Target, a cyanophycinase from Alphaproteobacteria: MANAARLPSTPRPGSGRESHRIGDLHMVPGLGLIPNVIIDQHFAERGRIGRLLGAVAHNPRMLGIGIDEDTAIVAEADVLPVIGSGGVTIIDASAVTRSNIAEAKPDRVLSMHDVTLHALSAGDRFHLPTRRPRAP

Starting minibinder: SQPVMVYVNLGRFGVKVIDENGNNVDPDAVALFDEDGRIERFVTREEMRAELTPEQQATDDRLMAQVREVLAQ

The site consists of target strands carrying I39, I67 and D70 through E76, together with P81, I83 and nearby loops. The binder's first strand pairs with target T71, I73 and A75 through backbone hydrogen bonds, while its second helix lies across target D70, V74, P81 and I83. All structures and binding effects described here are model predictions rather than experimental findings. Each mutant is made from, and compared with, the best design so far, called the template. Edits always refer to binder residues.

Predicted affinity falls after V15P. The valine, in the binder's second strand, rests against target L31, whereas proline only grazes target Q41. Proline lacks an amide hydrogen and probably distorts the strand: the binder shifts, and its N9 and G14 lose their hydrogen bonds to Q41.

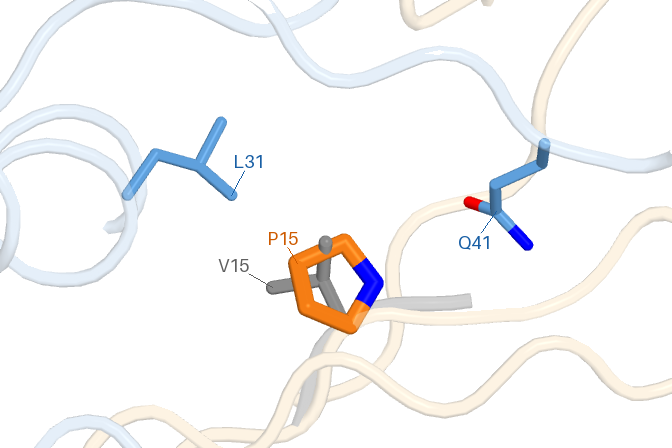
V15P near target L31 and Q41, with the old binder laid onto the new pose, the old side chain gray, the new one orange and target residues blue. Here and below, any dashes link polar atoms that lie close in one sampled model; the text follows the consensus of the predictions, so the two can differ.

The binder with Q66P should bind less avidly than the template. Both residues touch target I83, but proline likely disturbs the second helix. The binder moves, losing the same hydrogen bonds to Q41 and the contact of its M5 with target L31.

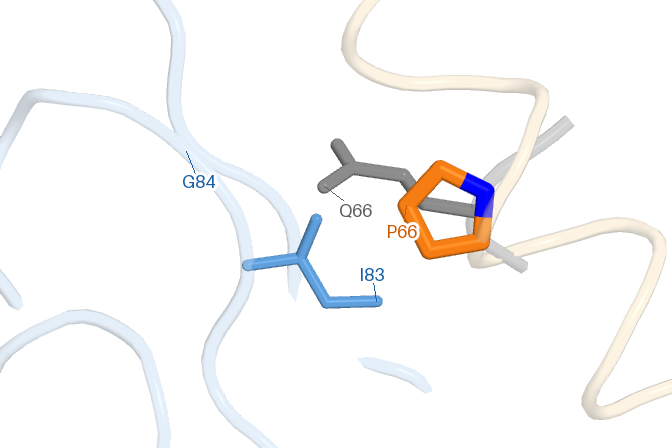
Q66P beside target I83 and G84.

With M5R+Y7L in place, the binder is predicted to underperform the template. Both positions keep their strand pairing, but arginine gives up target L31. Leucine loses target I34 and tyrosine's hydrogen bond to the L31 backbone, touching L33 and I67 instead. A charge and a smaller side chain may both suit this hydrophobic patch poorly, though their effects cannot be separated.

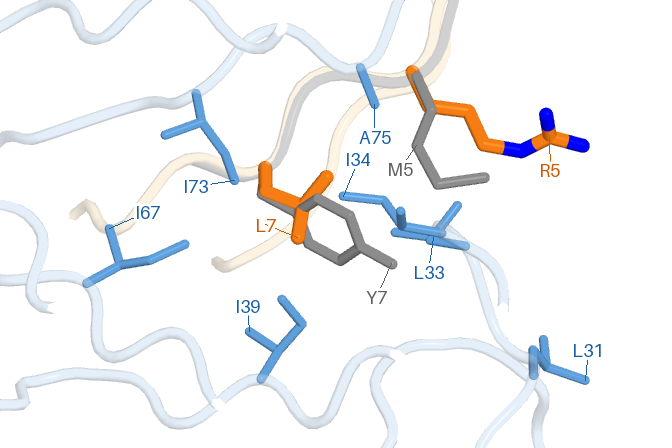
M5R+Y7L among target L31, L33, I34, I39 and I73.

Computed affinity is essentially unchanged after L63H. Histidine keeps leucine's contacts with target D70 and I83, reaches T71 and hydrogen-bonds to the D70 backbone. Further along the helix, however, binder V67 leaves target V74 and binder V70 leaves I83, which may cancel the gain.

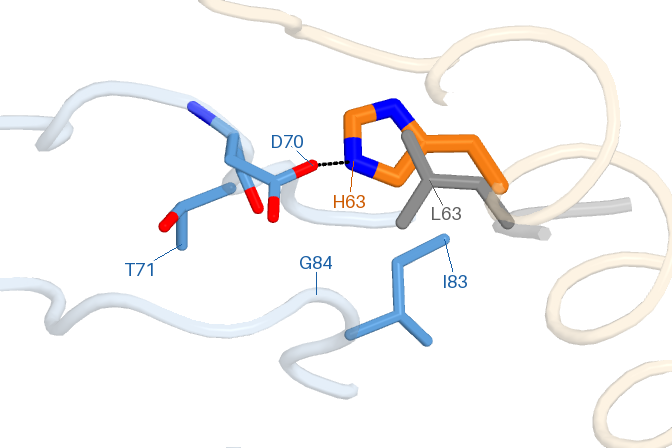
L63H with target D70, T71 and I83.

The F42D mutant is expected to bind more weakly than the template. Neither side chain, in the binder's fourth strand, holds a steady target contact, so the effect is presumably indirect. Aspartate is a poor strand former, and in the shifted pose binder M5 loses target L31 and binder Y7 loses target I34.

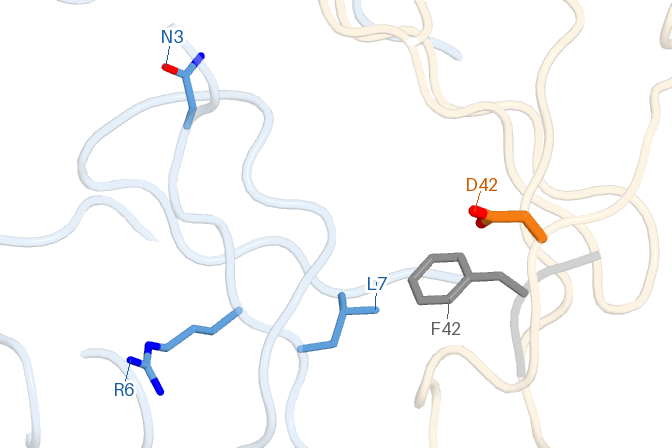
F42D with target N3, R6 and L7.

Carrying G11Y, the binder falls behind the template in the predictions. The loop glycine hardly reaches target H42, while tyrosine makes backbone hydrogen bonds to H42 and E69. These come with the loss of the bonds from binder N9 and G14 to target Q41, and of the M5 contact with L31. The loop may need glycine's conformational freedom.

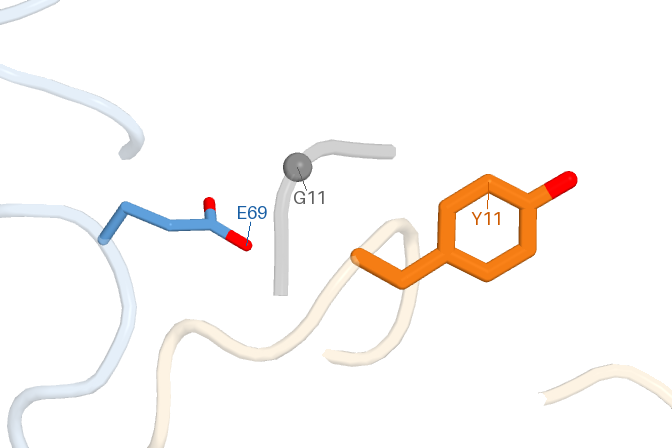
G11Y near target E69.

V15I+F33Y leaves predicted affinity about where it was. Isoleucine meets target L31 as valine does, and tyrosine adds a hydrogen bond to the ring's existing contact with target Q41. Binder V70 meanwhile slips off target I83. These conservative edits are tolerated together but are not kept.

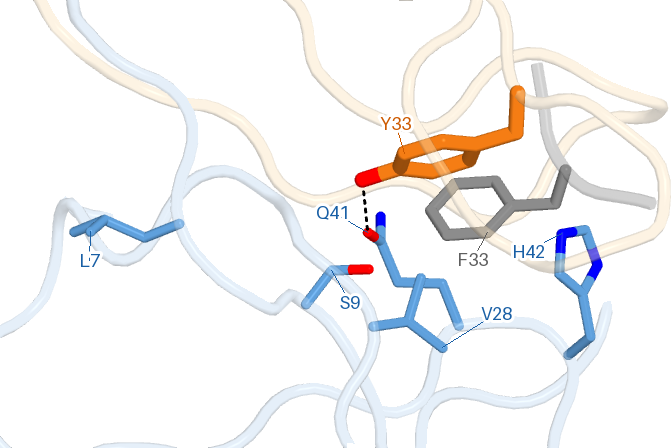
The F33Y edit with target V28, Q41 and H42.

The binder with Q56K should bind more avidly than the template. Glutamine makes no lasting target contact, whereas lysine forms salt bridges with target E69 and D70. Placing a positive charge from the second helix against this acidic pair plausibly outweighs the lost hydrogen bond between binder G14 and target Q41. This mutant becomes the template.

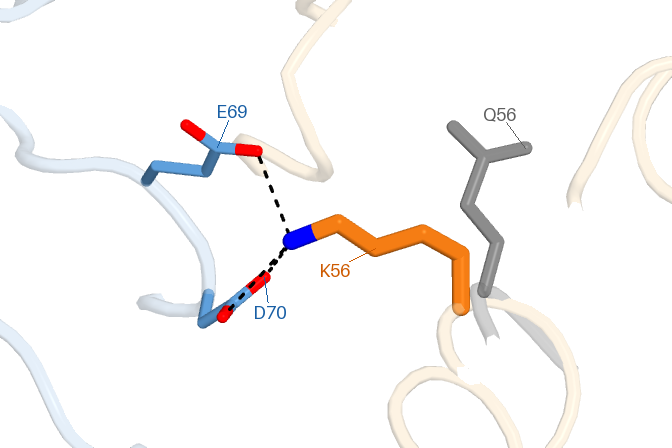
Q56K beside target E69 and D70.

With Y7F+V67I added, the binder is predicted to outperform the template. Phenylalanine keeps the strand pairing and the contacts with target I34, I39, I73 and A75, and isoleucine covers target V74 and I83 as valine does. Tyrosine's hydrogen bond to the target L31 backbone is already absent from the Q56K template, so removing the hydroxyl may spare an unpaired polar group from burial. The larger isoleucine may also fit more snugly. Neither edit can be credited alone, and both are carried forward with Q56K.

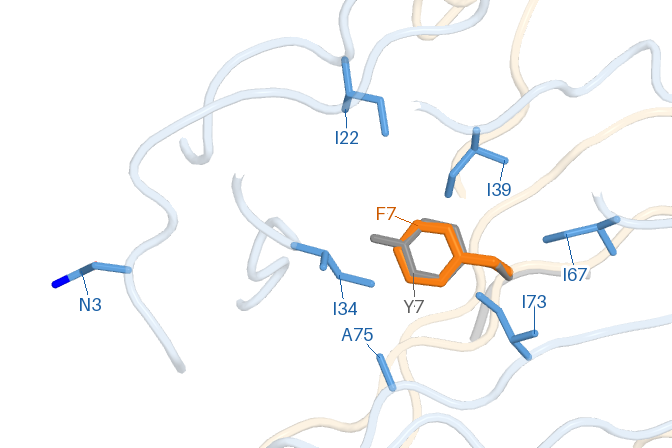
The Y7F edit among target I34, I39, I73 and A75.

Predicted affinity drops sharply after M5I+V15P. Methionine spans target L31, L33 and A75, but the shorter, branched isoleucine keeps only L33 and the backbone pairing. Proline gains L31 and L33 where valine now has no steady contact, yet binder F13 leaves target I39 and Q41. Strand distortion is again plausible, although either edit could contribute.

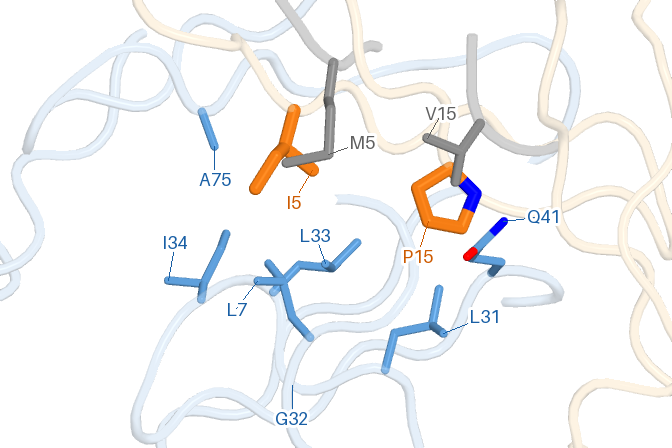
M5I+V15P with target L31, L33, Q41 and A75.

The V70H mutant should bind less tightly than the template. Valine touches target P81, and histidine adds I83 and a hydrogen bond to E76. The likely cost is the accompanying shift, in which binder F13 loses target I39 and Q41 and binder D34 loses its backbone hydrogen bond to Q41.

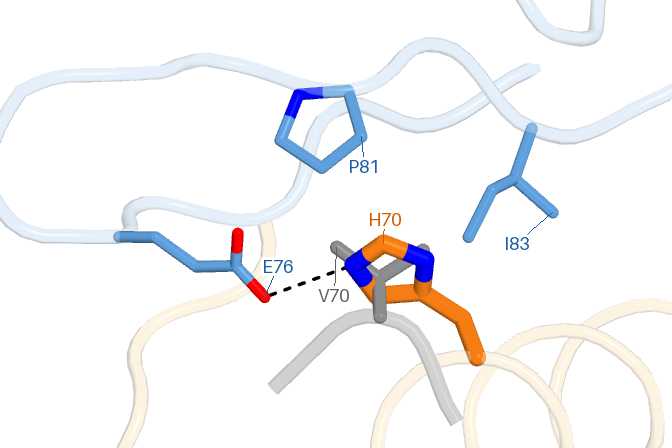
V70H beside target E76, P81 and I83.

With V15P+R38E, the binder is predicted to fall far short of the template. Proline now lies against target Q41, and the charge reversal merely exchanges a glancing contact with target H20 for one with H26. The contacts of binder F13 and D34 are lost again. Proline is the likelier cause, given its effect alone, but R38E is not tested separately.

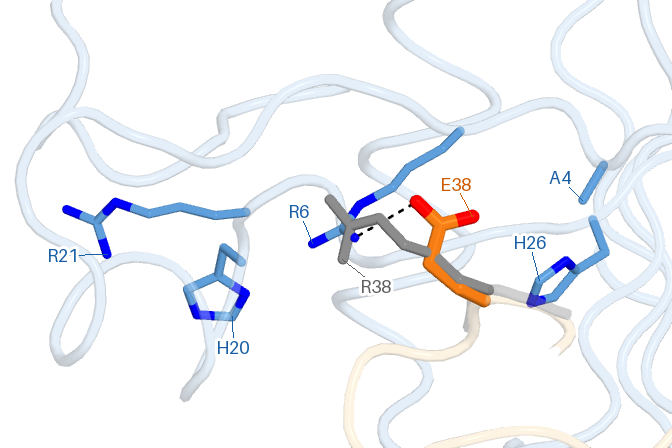
The R38E edit with target H20, R21 and H26.

Computed affinity is greatly reduced after P3L. Neither residue contacts the target steadily, so local packing offers no explanation. Proline may restrain the loop leading into the first strand; without it the binder shifts, and its F13 and D34 lose their contacts around target Q41.

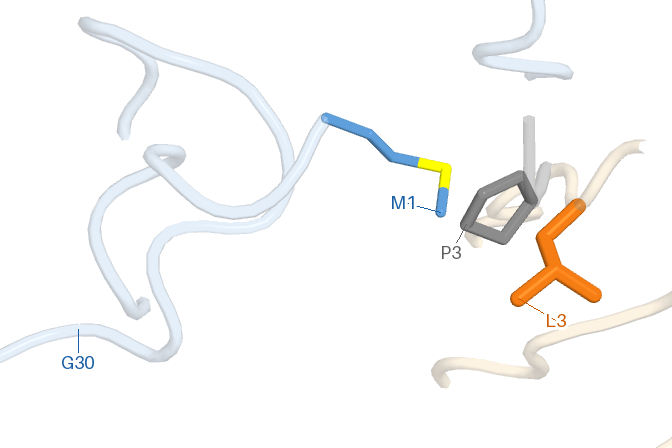
P3L with target M1 and G30.

The binder with K56H is expected to bind much less avidly than the template. A hydrogen bond to target E69 replaces lysine's salt bridges with E69 and D70. Histidine is shorter and mostly uncharged at neutral pH, so it probably cannot complement the acidic pair.

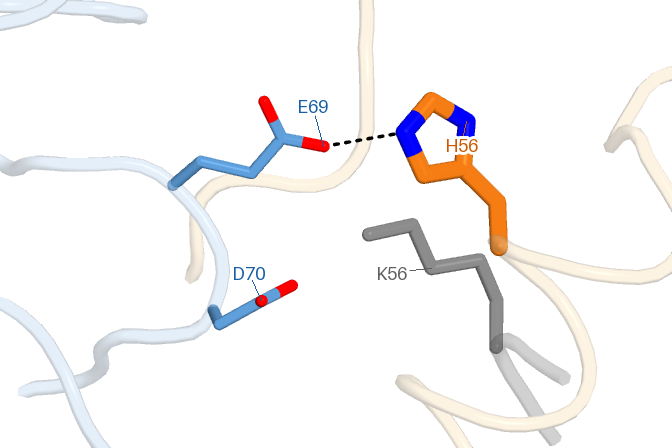
K56H beside target E69 and D70.

With K56R in place, the binder underperforms the template by a wide predicted margin. Arginine retains both salt bridges, although lysine's packing against target E69 disappears and the pose moves. The contacts do not account for so large a loss, but they suggest that charge alone is insufficient and that lysine's slimmer tip may matter.

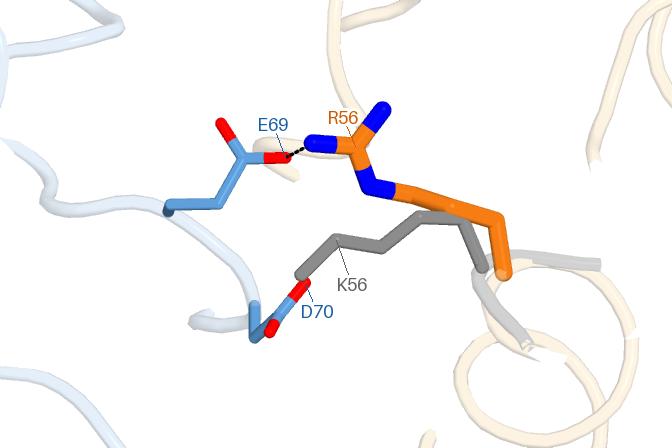
K56R beside target E69 and D70.

Predicted affinity holds roughly steady after F42E. Position 42 still has no stable partner on the target, while binder F33 gains target L7 and binder V70 gains I83. Glutamate suits strands better than aspartate, which might explain the contrast with F42D, though the templates differ. The edit is not retained.

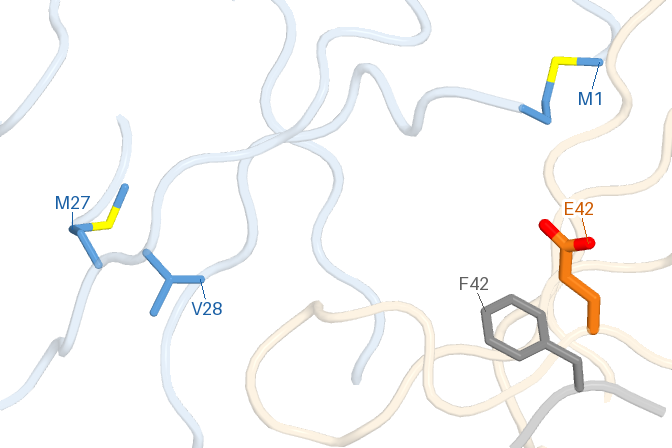
F42E with target M1, M27 and V28.

The V70Y mutant should bind about as avidly as the template. Tyrosine, like valine, rests on target P81, and its ring finds no further partner. Since it is tolerated, bulk alone seems not to explain the loss with histidine. Valine stays.

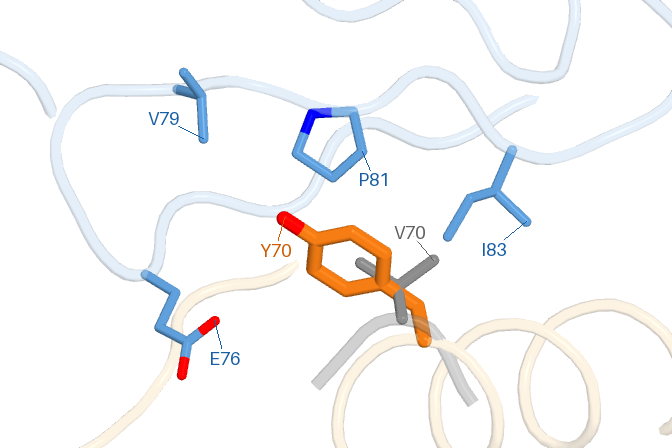
V70Y with target E76, V79, P81 and I83.

Bearing L10F+E35L, the binder ranks far below the template in predicted binding. Phenylalanine, like leucine, only brushes target E69 and D70. At position 35, glutamate's contact with target H42 gives way to a leucine that skims R46 and R48, an unpromising setting for a hydrophobic side chain. Binder F7 also loses target I34 and A75, and F13 loses I39. The loss cannot be assigned to either edit.

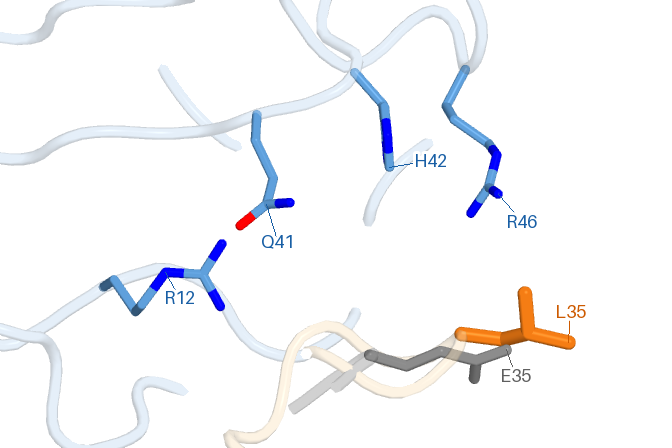
The E35L edit with target R12, Q41, H42 and R46.

The best design overall is Y7F+Q56K+V67I, which has a confidently modelled interface and is predicted to bind far better than the starting binder.

Final sequence: SQPVMVFVNLGRFGVKVIDENGNNVDPDAVALFDEDGRIERFVTREEMRAELTPEKQATDDRLMAQIREVLAQ

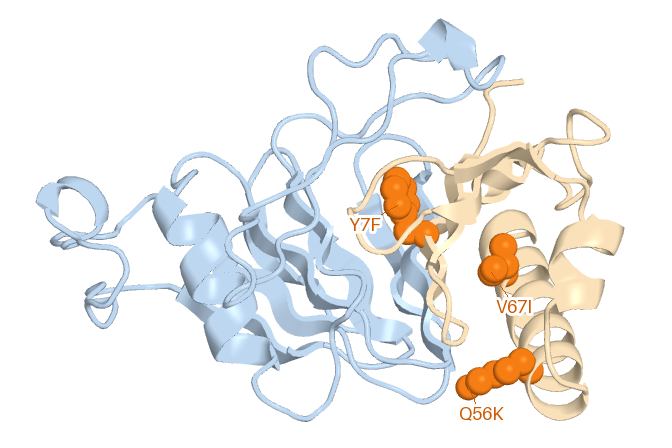
The final complex, with the target pale blue, the binder pale orange and side chains that differ from the start shown as orange spheres.

The predictions favor a binder whose first strand pairs with the target backbone from D70 to A75 and presents hydrophobic side chains: methionine at position 5 for target L31, L33 and A75, and phenylalanine at 7 for target I34, I39 and I73. Binder N9 supplies a hydrogen bond to the target I67 backbone, while binder F13 and D34 hold the region around target Q41. On the second helix, the favored residues are lysine specifically at 56, facing target E69 and D70, and nonpolar side chains at 63, 67 and 70 over target V74, P81 and I83, with some latitude at 63 and 70.

The same predictions disfavor proline at binder positions 15 and 66, histidine or arginine at 56, histidine at 70, aspartate at 42, and replacing P3 with leucine or G11 with tyrosine. An added hydrogen bond appears to be worth little on this target when it displaces contacts elsewhere.